# Side-chain replacements in a nanobody against a fungal glutaredoxin domain

Target, a glutaredoxin domain-containing protein from Fungi incertae sedis: MPVKKLLLDLIQKNSTMVFSKSYCPFCNTAKKALSQHKYDFKALELDLEPNGDKIQAQLQALTGQTTVPNIFINQKHIGGCDALLKKLSLENV

Starting nanobody (VHH): QVQLVETGGGLVQAGGSLRLSCATSGFISNILFAGWYRQAPGKERELVASIFGGGGINYADSVKGRFTISRDNAKNTISLEMNSLKPDDTAVYYCNIGLPKDLGEDNWGQGTQVTVSS

Structure prediction before any mutation:
């Protein structure tokens, strides 16, 4: 399966999409923050995927980001955990 | 197969501006992704700017504030406006497009040369 197609389909089909690694503390922090702010999200755990390394390389090719978590909301590239937390803090009033 | 044609390159003095255009045979109103990349001699192709179907825009740190990516659905084009050009911006520039049903990992045009003289 073409990795680019898989990634773009996931981003299109999920209002919030988190590319993650199951053992990553920043990934867990991001997921917890999304849940606390009532976002429905899908996560793909790259460390558990057969093509995880290829998926991560393609994410870098599409976004310039080499790290996880790598987060999209409504097909907009948000970035990593710090970017998400900043975005969510601006929503708290 | 989506066909891509890059235009707008050329020779320009440092501090100058260029506008690159990417014409595509696919409808860009349905895009999942559009990106501008560049490759200087002896270097790997690197992302310069991207736009996702939901409107998210990303820039390489080296071009932030100087380059602007945009799309024009009516003309079916993706553009890169490049201002305050530096000699380090010298490269062949490529566009790449992702569509819902016509994705190929090797879907690159021939590129357009940008040369910035000091």
């Amino acid at each position: 399966m073409p990795v680019k197609k898989l990634l773009l389909d996931l981003i299109q089909k999920n209002s919030t999409m988190v590319f993650s690694k199951s053992y990553c503390p920043f990934c867990n922090t991001a997921k917890k923050a999304l849940s606390q702010h009532k976002y429905d999200f899908k996560a793909l755990e790259l460390d558990l995927e057969p093509n995880g390394d290829k998926i991560q390389a393609q994410l870098q090719a599409l976004t310039g980001q080499t790290t996880v978590p790598n987060i999209f909301i409504n097909q907009k590239h948000i970035g990593g955990c710090d970017a998400l937390l900043k975005k969510l803090s601006l929503e708290n009033v | 197969q989506v066909q891509l044609v890059e235009t707008g390159g050329g020779l320009v003095q440092a501090g100058g501006s260029l506008r690159l255009s990417c014409a595509t045979s696919g409808f860009i109103s349905n895009i999942l992704f559009a990106g501008w990349y560049r490759q200087a001699p002896g270097k790997e192709r690197e992302l310069v700017a991207s736009i996702f179907g939901g409107g998210g825009i990303n820039y390489a740190d080296s071009v932030k504030g100087r380059f602007t990516i945009s799309r024009d659905n009516a003309k079916n084009t993706i553009s890169l406006e490049m201002n305050s050009l530096k000699p380090d911006d010298t490269a062949v520039y490529y566009c790449n497009i992702g569509l819902p049903k016509d994705l190929g990992e090797d879907n690159w045009g021939q590129g357009t040369q940008v040369t910035v003289s000091s």

The site combined a helix bearing target K4, L8 and Q12, a helical stretch from A61 to T63, and strand residues F72 and H77. In the starting binder, L32, F33 and L103 met target L8, while F52 lay against L8, L62, T63, F72 and H77. Binder Y37 and S50 hydrogen-bonded to the target backbone, N58 to H77, and N96 to K4.

All structures and binding changes here were computed, and none was checked by experiment. Residues are numbered sequentially along each chain, not by an antibody scheme.

## 1. L32F + F33Y + G98V

The calculation favored L32F + F33Y + G98V over the starting design. In CDR1, F32 kept leucine's contacts with target L8 and Q12 and also reached I11 and Q75. Y33 gave up target L8 but stayed against L62 and hydrogen-bonded to its backbone. In CDR3, V98 rested on target L8, which glycine had only grazed. Binder P100 and L103 also gained contacts with this helix.

Fuller coverage of the helix plausibly helped, although no single replacement can take the credit. This became the running best.

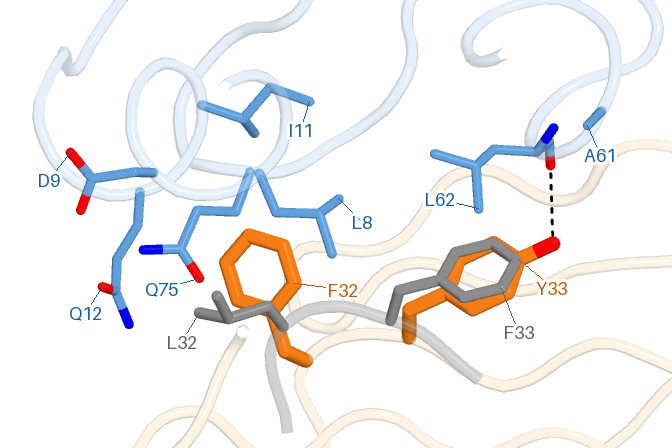
L32F and F33Y near target L8, I11, Q12, L62 and Q75, with old side chains gray, new ones orange and target residues blue. These views use one predicted model apiece and draw its polar contacts as dashes; the text follows the consensus of the predictions, so the two can differ.

## 2. F52L + N96S + G104L

Predicted affinity fell sharply with F52L + N96S + G104L, and no reliable pose emerged. CDR2's F52 had lain against target T63, F72 and H77. In CDR3, N96 had hydrogen-bonded to target K4, while G104 skimmed K5. Leucine lacks the flat ring and serine has less reach than asparagine, so either could have cost an interaction. The running best was retained.

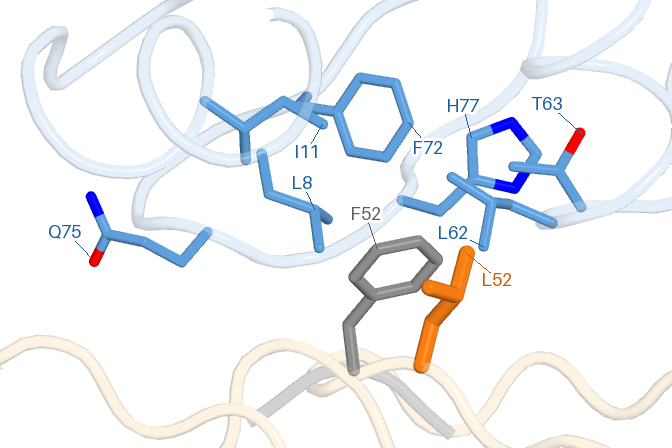
F52L beside target L62, T63, F72 and H77.

## 3. G53E + N58D + L103A

G53E + N58D + L103A made a much poorer predicted binder, with no dependable placement, and was dropped. In CDR2, G53 had brushed target Q75 and N58 had hydrogen-bonded to H77. CDR3's L103 had covered target L8, D9 and Q12. Alanine removes most of that cover, and the added carboxylates may have been costly to bury.

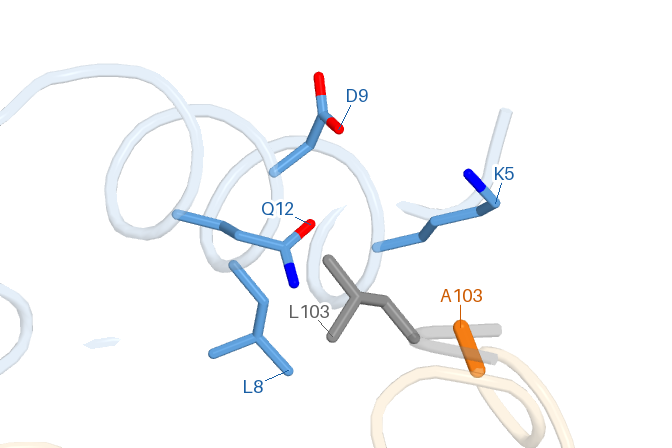
L103A with target K5, L8, D9 and Q12, the variant overlaid on the earlier pose.

## 4. Y33R + G53S + L103G

The calculation strongly disfavored Y33R + G53S + L103G. No trustworthy complex was found, and the running best stood. Arginine put a flexible, charged chain where the binder's ring had met target L62, and glycine removed the leucine lying along L8, D9 and Q12. Both are plausible liabilities, but their effects could not be separated from that of the serine near target Q75.

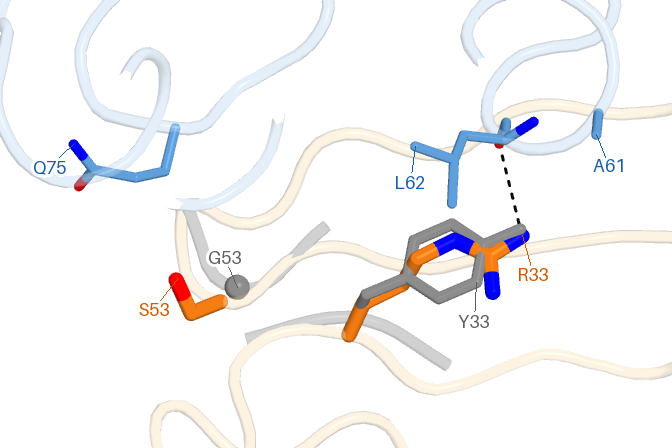
Y33R and G53S with target A61, L62 and Q75.

## 5. G53S

Predicted binding improved with G53S alone. Where glycine had scarcely reached target Q75, serine formed a hydrogen bond with it. A small hydroxyl seems well matched to this loop glutamine, adding a polar partner with little bulk. The result also suggested that the loss in step 4 came from the accompanying replacements. S53 joined the running best.

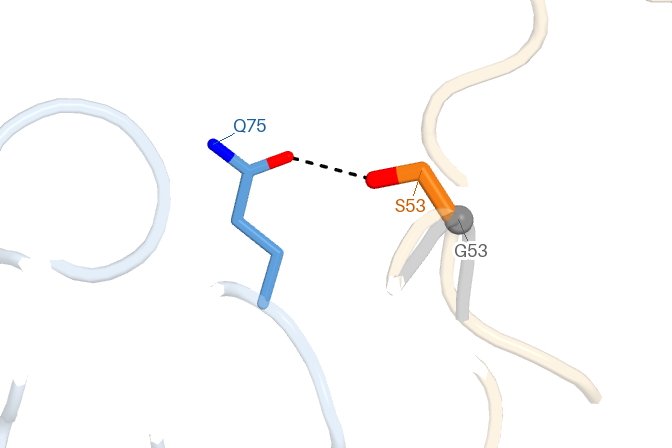
G53S next to target Q75.

## 6. F52S + G55E + N58M

With F52S + G55E + N58M, all in CDR2, predicted binding was greatly reduced and the pose was uncertain. The binder lost its ring against target T63, F72 and H77, and the amide that had bonded to H77. Glutamate also added bulk and charge where G55 had passed close to target Q75 through H77. Any of these could have mattered, and none was kept.

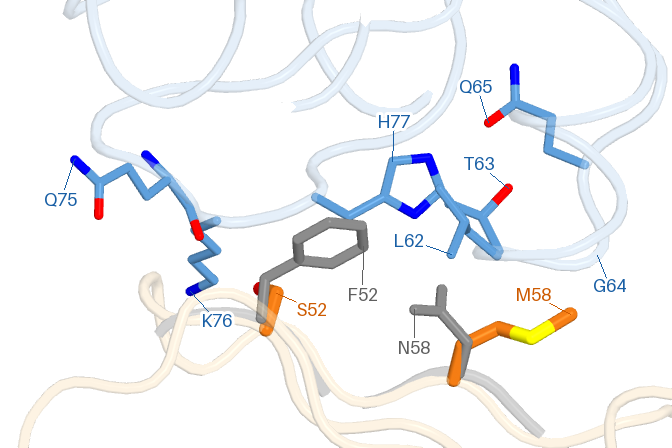
F52S and N58M near target T63, Q75 and H77, the variant superimposed on the earlier pose.

## 7. S50P

S50P was a poorer predicted binder than the running best. CDR2's serine had hydrogen-bonded to the backbone of target L62, whereas proline only grazed L62 and T63. Binder N58 also lost its packing against T63. Proline cannot donate a hydrogen bond and constrains the backbone, which probably explains the decline. Serine stayed.

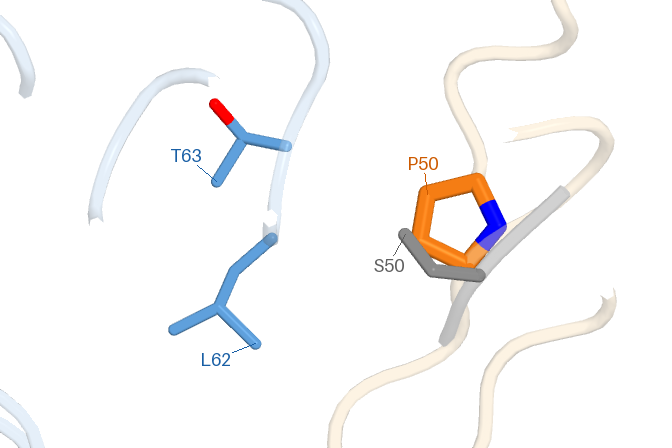
S50P beside target L62 and T63.

## 8. G54S + N58Q + D106Q

G54S + N58Q + D106Q lowered predicted affinity steeply, leaving no credible pose, and was set aside. Binder G54 had shared a backbone-to-backbone hydrogen bond with target Q75, perhaps in a geometry that suits glycine. Glutamine lengthened the side chain that had bonded to target H77. In CDR3, neutralizing D106 removed the charge behind its salt bridge with target K4. Chemically mild replacements may thus have disturbed several polar contacts at once.

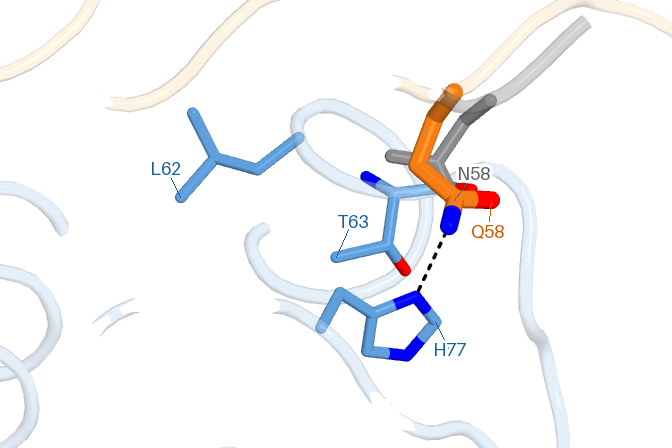
N58Q with target L62, T63 and H77.

## 9. Y33A + S53R + G56S

Y33A + S53R + G56S was heavily disfavored by the calculation, and its binding mode was unresolved. Alanine removed the ring against target L62, while arginine displaced the small serine bonded to Q75. Binder G56 had lain just within reach of target K76 and H77. Lost packing or crowding of CDR2 could account for the result. The running best did not change.

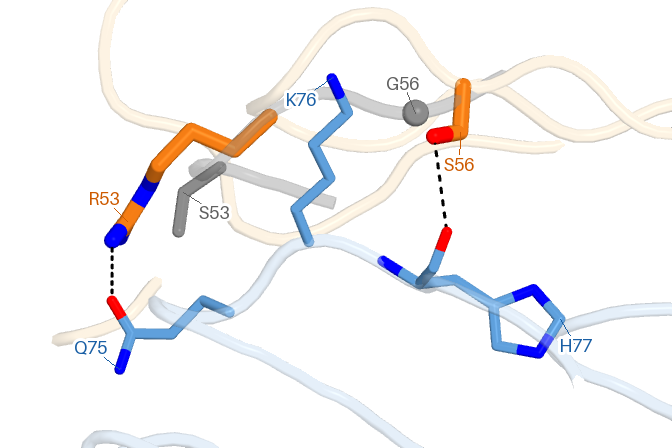
G56S and S53R near target Q75, K76 and H77.

## 10. Y33F + I57T + P100R

Predicted affinity rose with Y33F + I57T + P100R. The restored F33 still lay against target L62, without tyrosine's hydrogen bond, and binder F52 now reached L62 as well. In CDR3, R100 hydrogen-bonded to target Q75, whereas proline's backbone had bonded to Q12. CDR2 position 57 made no persistent target contact as either residue.

The arginine's reach and the added packing may both have helped, and the tyrosine hydroxyl was dispensable in this combination. All three replacements entered the running best.

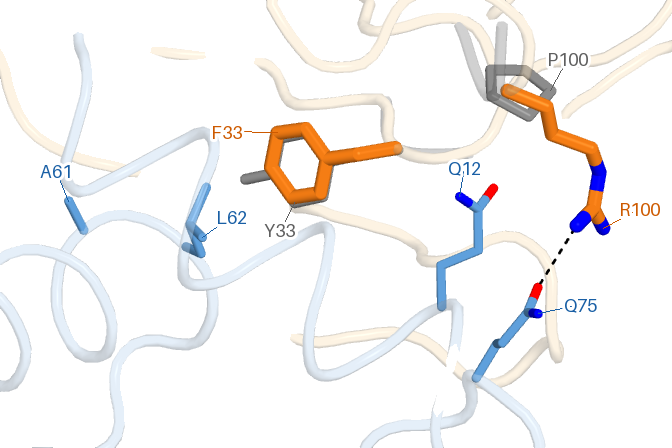
Y33F and P100R with target Q12, A61, L62 and Q75.

## 11. F52S + V98I + G104K

F52S + V98I + G104K was a far poorer predicted binder and was not carried forward. The pose shifted, and of the ring's contacts with target L62, T63, F72 and H77, S52 kept only T63. I98 merely brushed target K4 and L8, and K104 did little more at D9 and Q12.

Binder F32 left target Q12 and Q75 for F72, and Y37 lost its bond to the A61 backbone, which S50 took up. The rearrangement may have reflected the space vacated by the ring.

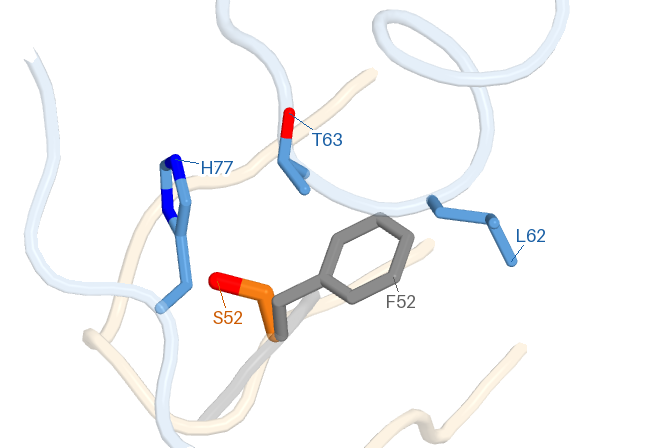
F52S with target L62, T63 and H77, the old binder overlaid on the new pose.

## 12. F32V + V98Y + D106A

Predicted binding dropped markedly with F32V + V98Y + D106A. V32 retained target L8 and Q12 but no longer reached I11 or Q75. Y98 packed against target K4 and L8 and hydrogen-bonded to K4, while A106 lost the salt bridge to that lysine. Binder S53 and R100 both lost their bonds to Q75, and L103 came off L8. Tyrosine's new contacts apparently could not offset these losses, and the running best held.

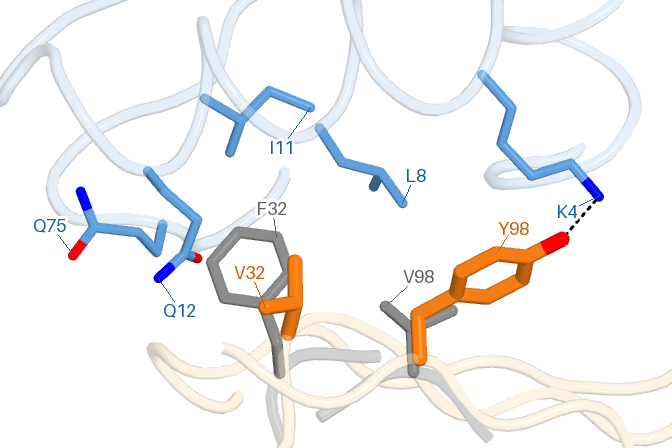
F32V and V98Y among target K4, L8, I11, Q12 and Q75.

## 13. F52S

On its own, F52S was strongly disfavored by the calculation and gave no reliable pose. Serine is probably too small and polar to cover the patch formed by target L62, T63, F72 and H77. This replacement could by itself have explained the large losses in steps 6 and 11, so those say little about its companions. F52 was retained.

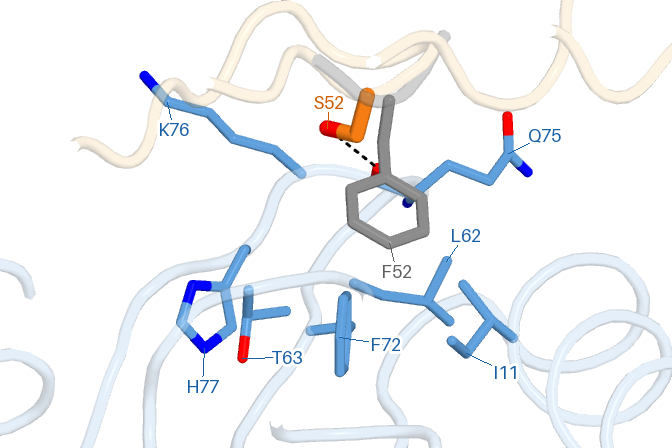
F52S facing target L62, T63, F72 and H77.

## 14. G104W

G104W left predicted binding essentially unchanged. Tryptophan spread across target K5, L8 and Q12, where CDR3's glycine had only skimmed K5. The position had room for bulk, but the contacts do not explain why the extra packing brought no gain. The running best kept glycine.

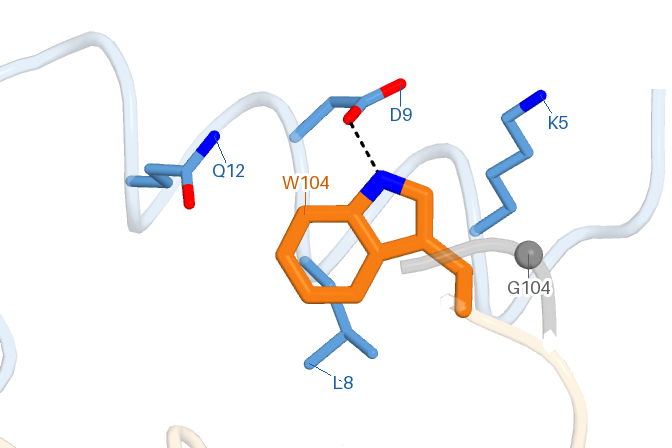
G104W against target K5, L8, D9 and Q12.

## 15. F52E

Predicted affinity fell a long way with F52E, and the binder could not be placed with confidence. Glutamate offered a carboxylate in place of the ring that had covered target L62, T63, F72 and H77. Together with the serine result, this suggested a need for a broad nonpolar side chain. The replacement was discarded.

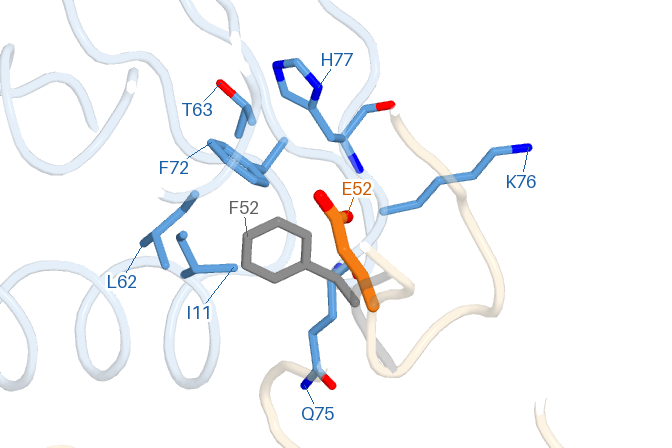
F52E near target L62, T63, F72 and H77, the variant laid over the earlier pose.

## 16. F32N + S53Q + N96Q

The calculation disfavored F32N + S53Q + N96Q by a wide margin and yielded no convincing pose. Asparagine removed the ring spanning target L8, I11, Q12 and Q75. The glutamines lengthened side chains that had bonded to target Q75 and K4, possibly spoiling their spacing. The individual effects were not resolved, and none of the replacements was adopted.

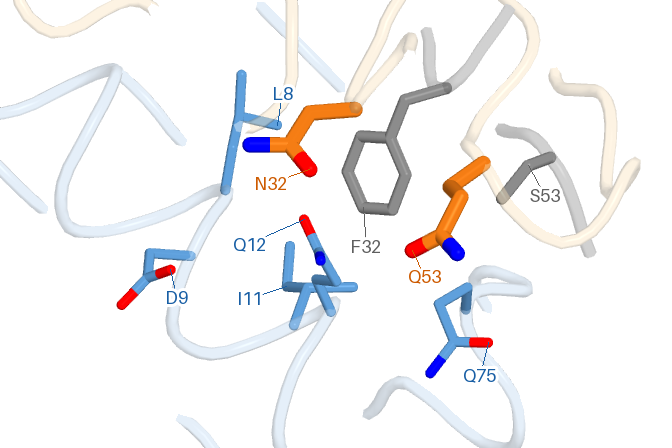
F32N and S53Q near target L8, I11, Q12 and Q75.

## What the predictions favor

The best design came from step 10 and differed from the start by L32F + G53S + I57T + G98V + P100R. It was a much better predicted binder, with a confidently modelled interface.

Final nanobody: QVQLVETGGGLVQAGGSLRLSCATSGFISNIFFAGWYRQAPGKERELVASIFSGGGTNYADSVKGRFTISRDNAKNTISLEMNSLKPDDTAVYYCNIVLRKDLGEDNWGQGTQVTVSS

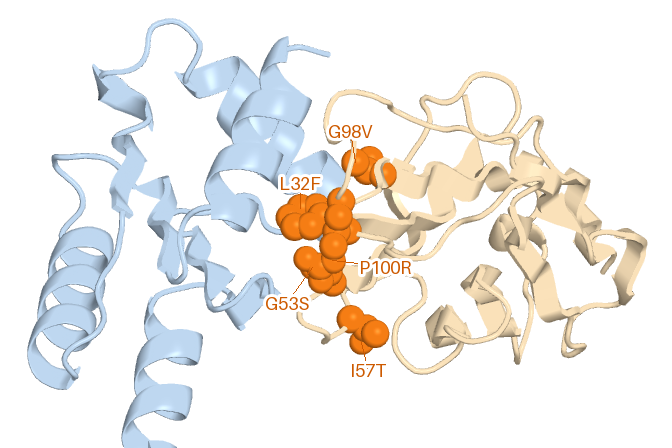
The whole final complex, with the target pale blue, the binder pale orange and side chains that differ from the start as orange spheres.

The predictions favor nonpolar packing bordered by well-placed hydrogen bonds. The clearest evidence, from single replacements, supports an aromatic ring at binder 52 against target L62, T63, F72 and H77, serine at 50 for the L62 backbone, and serine at 53 for Q75.

Support for the remaining positions rests on combined replacements and modelled contacts. These favor binder F32, V98 and L103 around target L8, and an aromatic at 33 against L62. They also favor G54 and R100 toward target Q75, N58 toward H77, and N96 with an acidic D106 toward K4. Framework Y37 and L47 met target A61 and T63 but were never varied.

The predictions argue against small polar or acidic residues at binder 52 and against proline at 50. More tentatively, they discourage shrinking 32, 33 or 103, or neutralizing 106. Extra bulk at 104 brought no predicted benefit.